# An antibody Fv against a DUF7352 protein

The target is a DUF7352 domain-containing protein from Bacteroidota; this sequence may be just one domain of it.

Target sequence: MKAIYKYQLPIQETHILELPEGYEIIRVEAIDGLFFLWAIVNTNENHPKTKCYLEFYKTGQPFKSEDLESLSFLGTCKLFIGQELCLYVFENFKPLWT

Starting Fv: VH: EVQLQQSGPELVKPGASVKMSCKASGYTFTSYANHWVKQKPGQGLEWIGYIDPKNGETKYNEKFKGKATLTSDKSSSTAYMELSSLTSEDSAVYYCARGLNMSYWGQGTLVTVSA VL: DIVMTQSPATLSVTPGDRVSLSCRASQSLIKYLHWYRQKSHESPRLLIKYVKILMSGIPSRFSGSGSGSDFTLSINSVEPEDVGVYYCQNLYSLPLTFGSGTKLEIK

Folding the sequences together gives this model.
Amino acid sequence: MKAIYKYQLPIQETHILELPEGYEIIRVEAIDGLFFLWAIVNTNENHPKTKCYLEFYKTGQPFKSEDLESLSFLGTCKLFIGQELCLYVFENFKPLWT
Amino acid sequence: EVQLQQSGPELVKPGASVKMSCKASGYTFTSYANHWVKQKPGQGLEWIGYIDPKNGETKYNEKFKGKATLTSDKSSSTAYMELSSLTSEDSAVYYCARGLNMSYWGQGTLVTVSA
Amino acid sequence: DIVMTQSPATLSVTPGDRVSLSCRASQSLIKYLHWYRQKSHESPRLLIKYVKILMSGIPSRFSGSGSGSDFTLSINSVEPEDVGVYYCQNLYSLPLTFGSGTKLEIK
């Protein structure tokens, strides 16, 4: 059985989440200064998990590598700390054999 | 525009060696791995290996160890593959492809091994 | 080595048909699976990376689905330009391996 689960993300530039294999990320958002990710997941508690690698970037922030092919854009997280700060959120699919 | 220009067709005899090239343009050569793929006429695709042009590191499909040698030249932005001890089984089109995702491909180099 | 099994080997269709191409891996790839199309006398072209992410310039009629070891490429309304051989590719572990291909043709 599948459902939409909500995951709180730490406030940091990179994240490693353990998500059920076959997950599908459908939303990222900042709410009240906290970062969240929603994914469609298999709800069976014995279903295998895999690592999901996330990277956050500000406007003008250089990427860690010129090779962006393993990055997949997920959306933005907007914070209002006296002015708008927009963070661009990517999943990094870097192949395991590298 | 990203381009991979491969060297022209080769007609070679059994037992010989051949070295083909894959010249990159439109991007930073050292930022992307170069892969090589074999396709025999009318058949599917077979991964040979890759080279990381930044440091020269190679990984090979075990089937091609001893057959293929991958090198690169940063100064000319060119990757090379040498095939040794050629037999008729080596007659194929050989492609180079760029990047971890193999998202850009050269036009292929036809190698024909004939007595 | 991961074996990639594609079916059917050949698919003959009429323009406008919805088609689905199957790719099965001998072990879980999680989502490290690519789809390529090779037209006659051309090099392969990456259509879809990581199961479902459409490459720039690929029409929206193409889509990918699946996870683990069972994957599908769909074309919701086939056009004559879609003819060619479609390959799935393991990107999970070395050696990188391709399926034997599905030839899509117009009858």

The site is mostly loops. It takes in an acidic stretch (E66, D67, E69), a patch from E21 to E24, and the largely hydrophobic C-terminal tail from F93 to T98.

Binder residues carry H: or L: for the heavy or light chain, each numbered sequentially, while target residues have no prefix. All structures and binding effects here are model predictions, not experimental findings. Each trial makes one swap in the incumbent, the best design so far, and a swap is carried forward only where stated.

## The E21 edge and the third CDR loops

Trial 1 makes L:I30→T in CDR-L1, where the isoleucine rests against E21. The design ranks higher and becomes the incumbent. Threonine keeps that contact, and a smaller, polar side chain probably makes a better neighbour for a carboxylate.

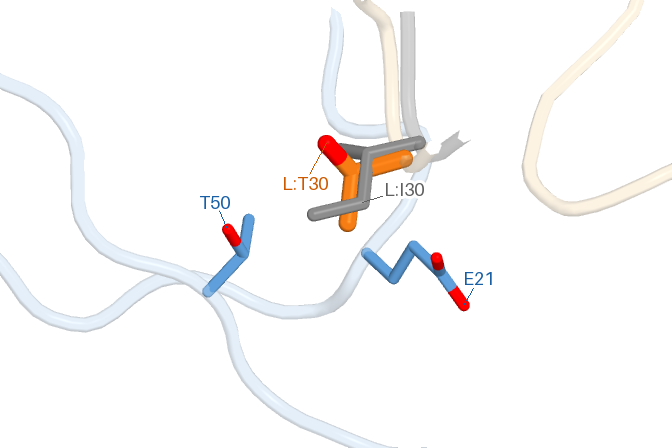
L:I30→T beside E21 and T50, with the old side chain gray, the new one orange and target residues blue. These views use one predicted model apiece and draw its polar contacts as dashes; only those that persist from model to model count as bonds in the text.

Trial 2, H:L100→K, replaces a CDR-H3 leucine lying against P95, W97 and T98. Predicted affinity is essentially unchanged, so leucine stays. Lysine keeps only P95, while L:K31 gains a hydrogen bond to the Y23 backbone. The lost packing may be dispensable or offset.

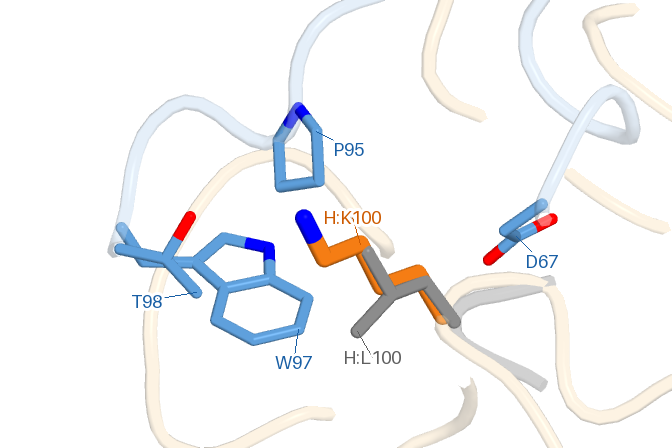
H:L100→K with D67, P95, W97 and T98.

In trial 3, H:G99→P alters the adjacent glycine, which only grazes E69. The variant is far less likely to bind, by the model, and cannot be placed reliably on the target. Proline may forbid a backbone shape that CDR-H3 needs.

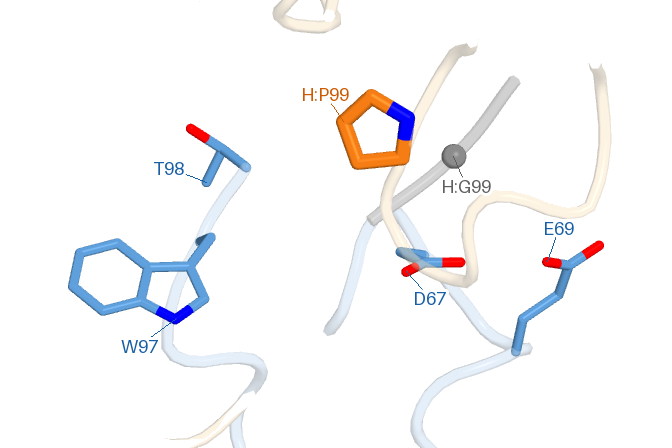
H:G99→P with D67, E69, W97 and T98.

Trial 4 tests L:L91→N in CDR-L3, where the leucine's backbone hydrogen-bonds to W97. The swap is predicted to boost binding and joins L:I30→T in the incumbent. Asparagine retains the bond and also packs against W97, as H:H35 now does. H:K54 gains a salt bridge to E66, and H:L100 a backbone hydrogen bond to D67. Meanwhile H:L100 leaves W97, and L:Y50 loses its bond to the F93 backbone. The smaller residue seems to let both chains settle differently.

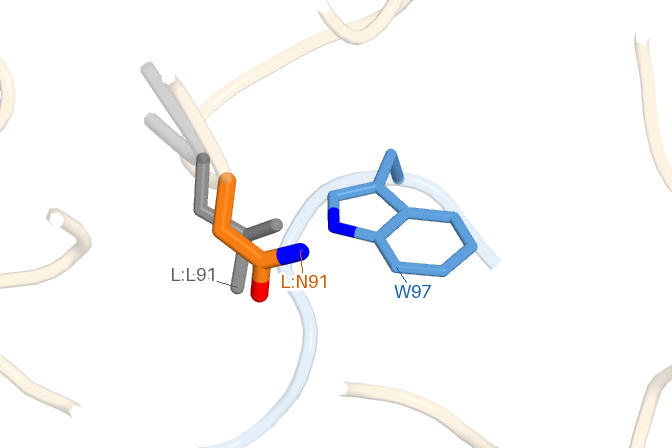
L:L91→N next to W97.

## CDR-L2, between E69 and F93

Trial 5, L:Y50→I, replaces a ring that contacts S70 and F93. Predicted affinity is lower. Isoleucine reaches only F93, H:L100 trades D67 for more contact with the tail, and the H:K54 salt bridge goes. The tyrosine may help keep the acidic loop seated.

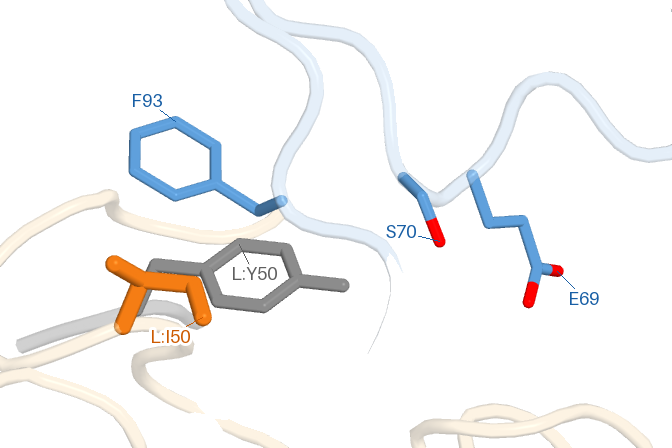
L:Y50→I with E69, S70 and F93.

Trial 6 makes L:K49→R at a framework lysine that hydrogen-bonds to the E69 backbone. It ranks about level, and lysine stays. Arginine bonds to both the E69 and L71 backbones, and CDR-H1 gains bonds to E66. Losing the salt bridges from H:K54 and H:R98 plausibly cancels these gains.

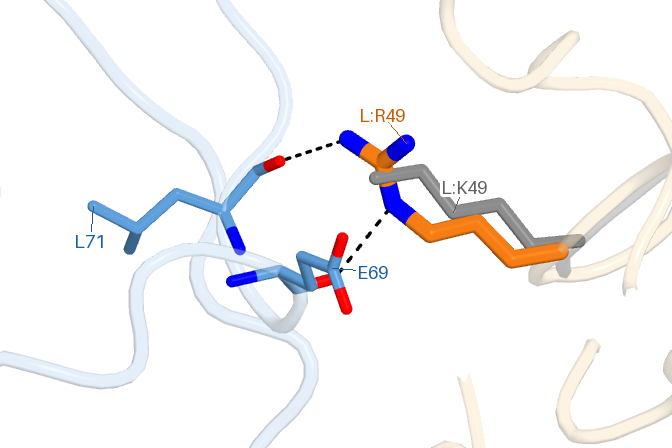
L:K49→R beside E69 and L71.

With L:Y50→F, trial 7 removes just the hydroxyl from the ring against S70 and F93. This design is predicted to bind more weakly. Both contacts survive, but H:L100 loses its backbone bonds to D67 and E69. The hydroxyl has no steady hydrogen bond to the target in the incumbent, so its contribution may be indirect.

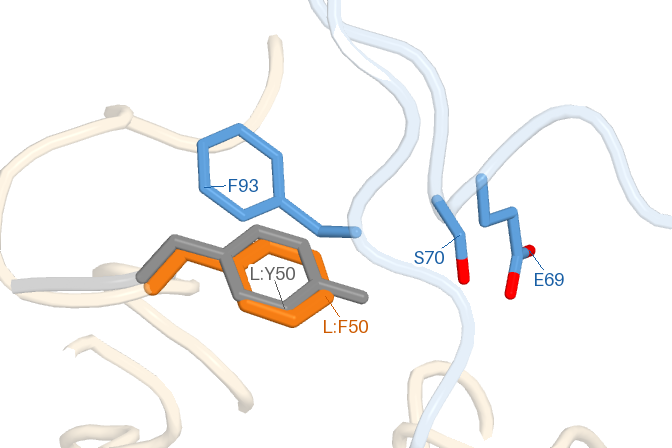
L:Y50→F with E69, S70 and F93.

## The W97 pocket, the tail and E69

Trial 8, L:L96→G, removes a CDR-L3 side chain that touches W97. Predicted affinity is much lower. Glycine makes no lasting contact, and L:N91 also stops packing against W97, suggesting that the tryptophan's pocket has lost a wall.

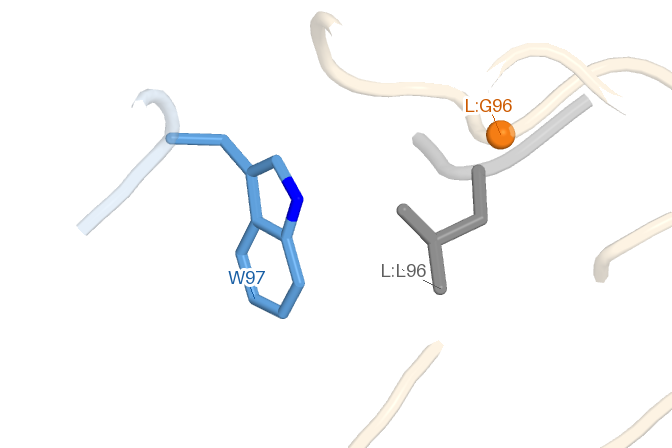
L:L96→G next to W97.

Trial 9 tries H:N101→K in CDR-H3, where asparagine holds E69 through hydrogen bonds involving each partner's backbone. It ranks far lower. Lysine forms a salt bridge with E69, but those bonds vanish, along with heavy-chain contacts to E66 and W97. Complementary charge apparently cannot replace the short amide's geometry.

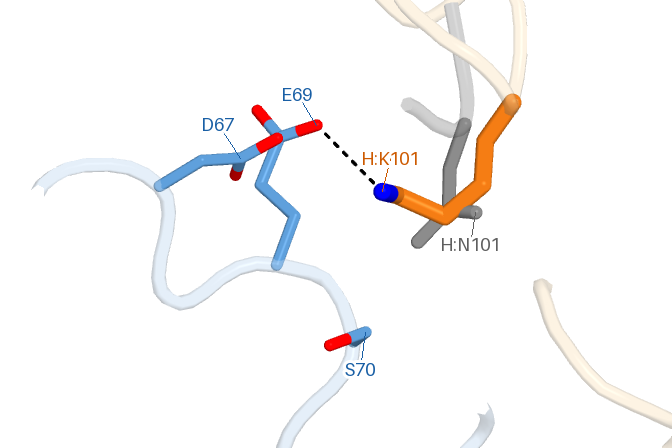
H:N101→K with D67, E69 and S70.

In trial 10, L:Y32→F changes a CDR-L1 tyrosine that lies along F93, K94 and L96 and hydrogen-bonds to the K94 backbone. The swap is predicted to diminish binding sharply. Phenylalanine touches F93, K94 and P95 but cannot make the bond, which points to the hydroxyl as an anchor for the tail.

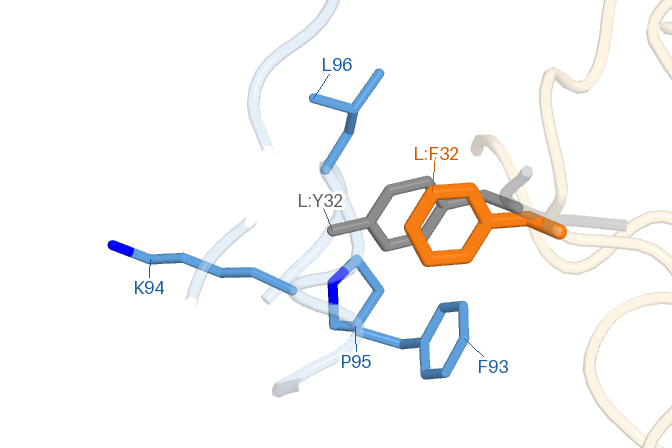
L:Y32→F along F93, K94, P95 and L96.

Trial 11, L:N91→I, revisits the asparagine that packs against W97 and bonds to it through the backbone. The design ranks far lower. Isoleucine keeps both interactions, so local contacts do not explain this, though the H:K54 salt bridge and the H:L100 bond to E69 disappear. Since leucine also trails asparagine, a compact polar residue probably fits better than a bulkier aliphatic one.

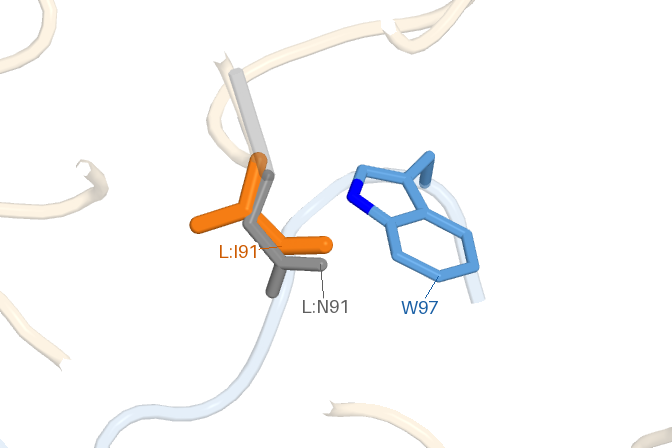
L:N91→I next to W97.

Trial 12 puts L:L94→Y at another CDR-L3 leucine bordering W97. By the model, binding is much less likely, and no dependable bound arrangement emerges. The larger ring may crowd the pocket.

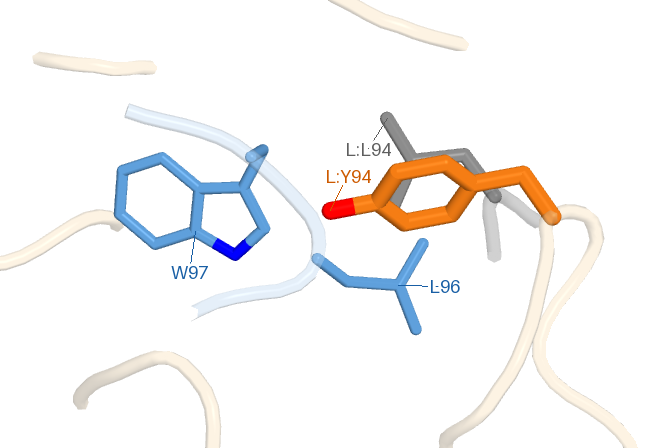
L:L94→Y with the target's L96 and W97.

Trial 13, L:L96→R, introduces charge where leucine meets W97. The variant is predicted to bind far more weakly. Arginine still touches W97, but H:H35 and H:Y50 no longer do. Together with the glycine result, this suggests a need for moderate, nonpolar bulk.

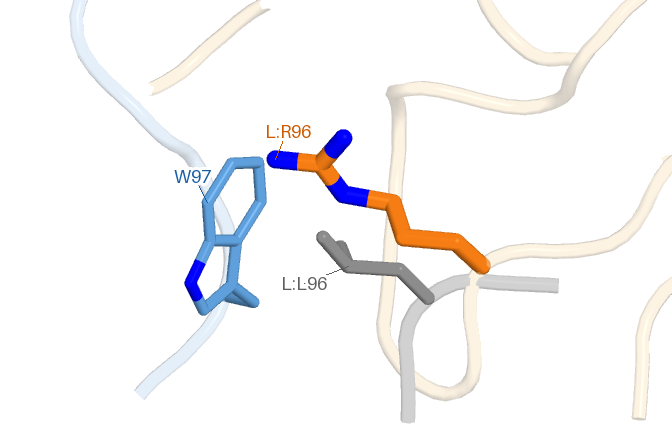
L:L96→R next to W97.

## The light-chain rim

Trial 14 makes L:I53→K in CDR-L2, where isoleucine leans on F93. Predicted affinity is lower. Lysine instead contacts S72 and hydrogen-bonds to it, probably a poor exchange for covering an aromatic ring.

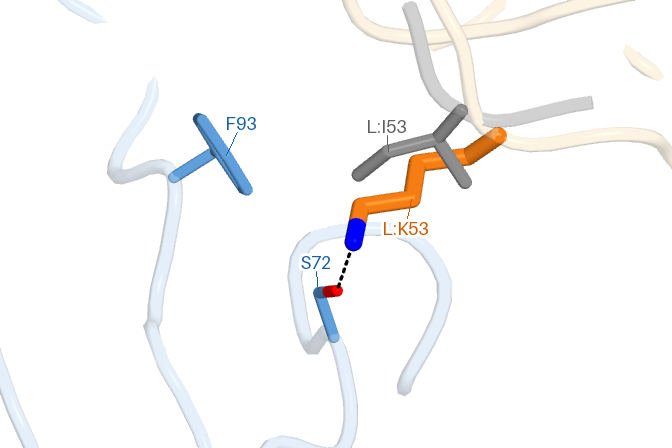
L:I53→K with S72 and F93.

Trial 15, L:S28→L, replaces a CDR-L1 serine hydrogen-bonded to E21. The ranking hardly moves, and serine stays. Leucine finds no stable partner, so the bond appears to be worth little, perhaps because water can replace it.

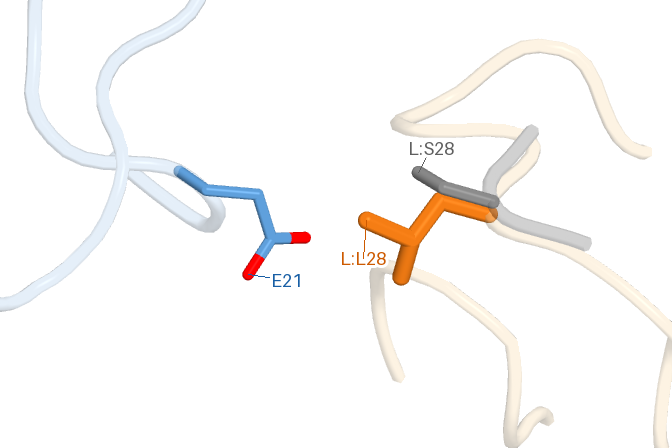
L:S28→L near E21.

## The heavy chain along the acidic loop

Trial 16 tests H:G99→R at the glycine that just brushes D67 and E69. It ranks far lower. Arginine forms a salt bridge with D67 and touches T98, but H:Y50 loses W97, H:S31 stops packing against E66, and the H:K54 bridge breaks. As with proline, the loop seems to need glycine's small size or flexibility.

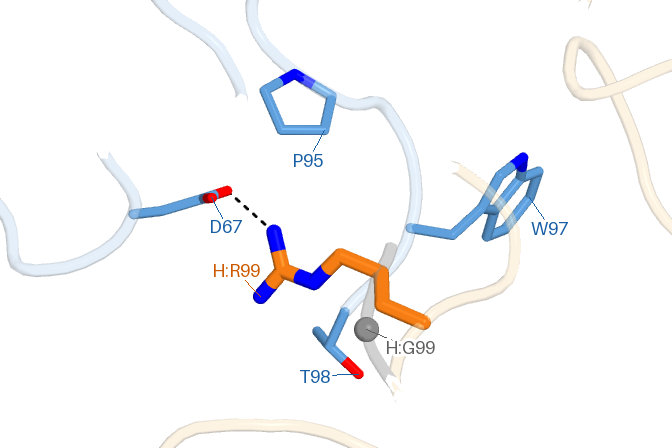
H:G99→R with D67, P95, W97 and T98, the old binder superposed on the new pose.

In trial 17, H:Y32→H exchanges a CDR-H1 ring resting on D67. Predicted binding is about the same, so tyrosine remains. Histidine keeps the packing and adds a hydrogen bond to D67 while H:L100 loses its own, which may be an even trade.

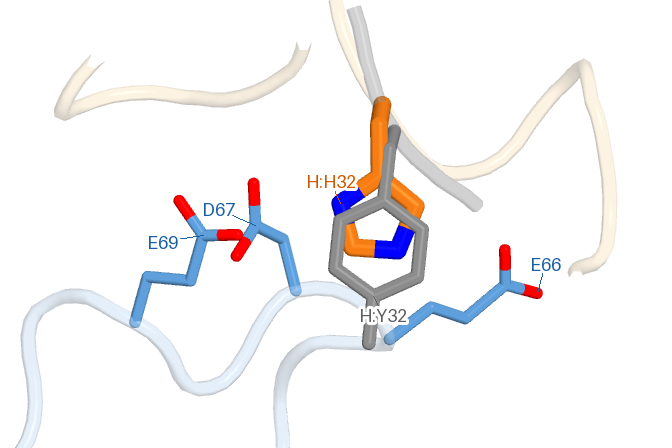
H:Y32→H with E66, D67 and E69.

Trial 18, H:K54→Y, replaces the CDR-H2 lysine salt-bridged to E66. The swap is predicted to diminish binding. Tyrosine makes no persistent contact, H:L100 loses its bond to D67, and L:I53 leaves F93. The charge probably helps, although trial 6 suggests that losing this bridge can be compensated.

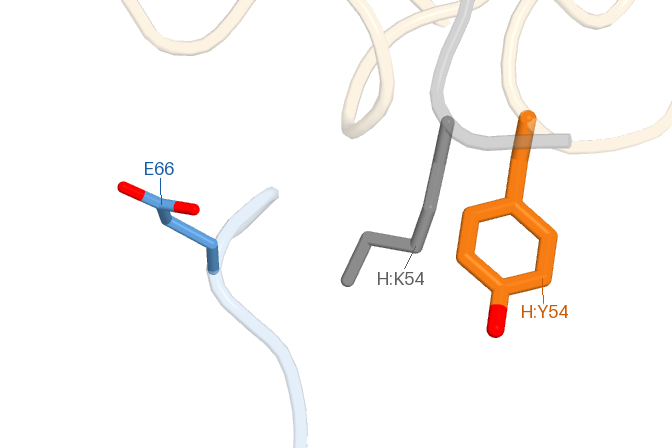
H:K54→Y near E66.

## The whole interface

The best design carries L:I30→T and L:L91→N. It ranks far higher than the start, and its interface is predicted with moderate confidence.

Final Fv: VH: EVQLQQSGPELVKPGASVKMSCKASGYTFTSYANHWVKQKPGQGLEWIGYIDPKNGETKYNEKFKGKATLTSDKSSSTAYMELSSLTSEDSAVYYCARGLNMSYWGQGTLVTVSA VL: DIVMTQSPATLSVTPGDRVSLSCRASQSLTKYLHWYRQKSHESPRLLIKYVKILMSGIPSRFSGSGSGSDFTLSINSVEPEDVGVYYCQNNYSLPLTFGSGTKLEIK

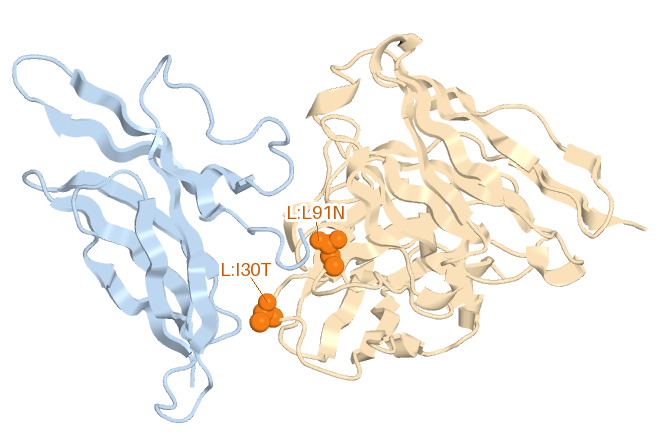
The final complex, with the target pale blue, the binder pale orange, and L:T30 and L:N91 as orange spheres.

The predictions favor a binder that holds the tail and the acidic loop together. W97 wants a snug pocket formed by H:H35, H:Y50, the leucines L:L94 and L:L96, and the compact, polar L:N91. Along the rest of the tail, they favor hydrophobic L:I53 against F93 and tyrosines, hydroxyls included, at L:Y32 and L:Y50.

At the acidic loop, the preferred arrangement has the H:N101 amide bonding to E69, positive H:K54 near E66, and glycine at H:G99. H:R98 and H:S103 also engage E69 but are untested. Near E21, threonine is preferred to isoleucine at L:T30, while L:S28 appears tolerant.

The predictions argue against hollowing out, crowding or charging the W97 pocket, and against adding positive residues to CDR-H3 merely because the target is acidic: a new salt bridge can come at the cost of the surrounding fit.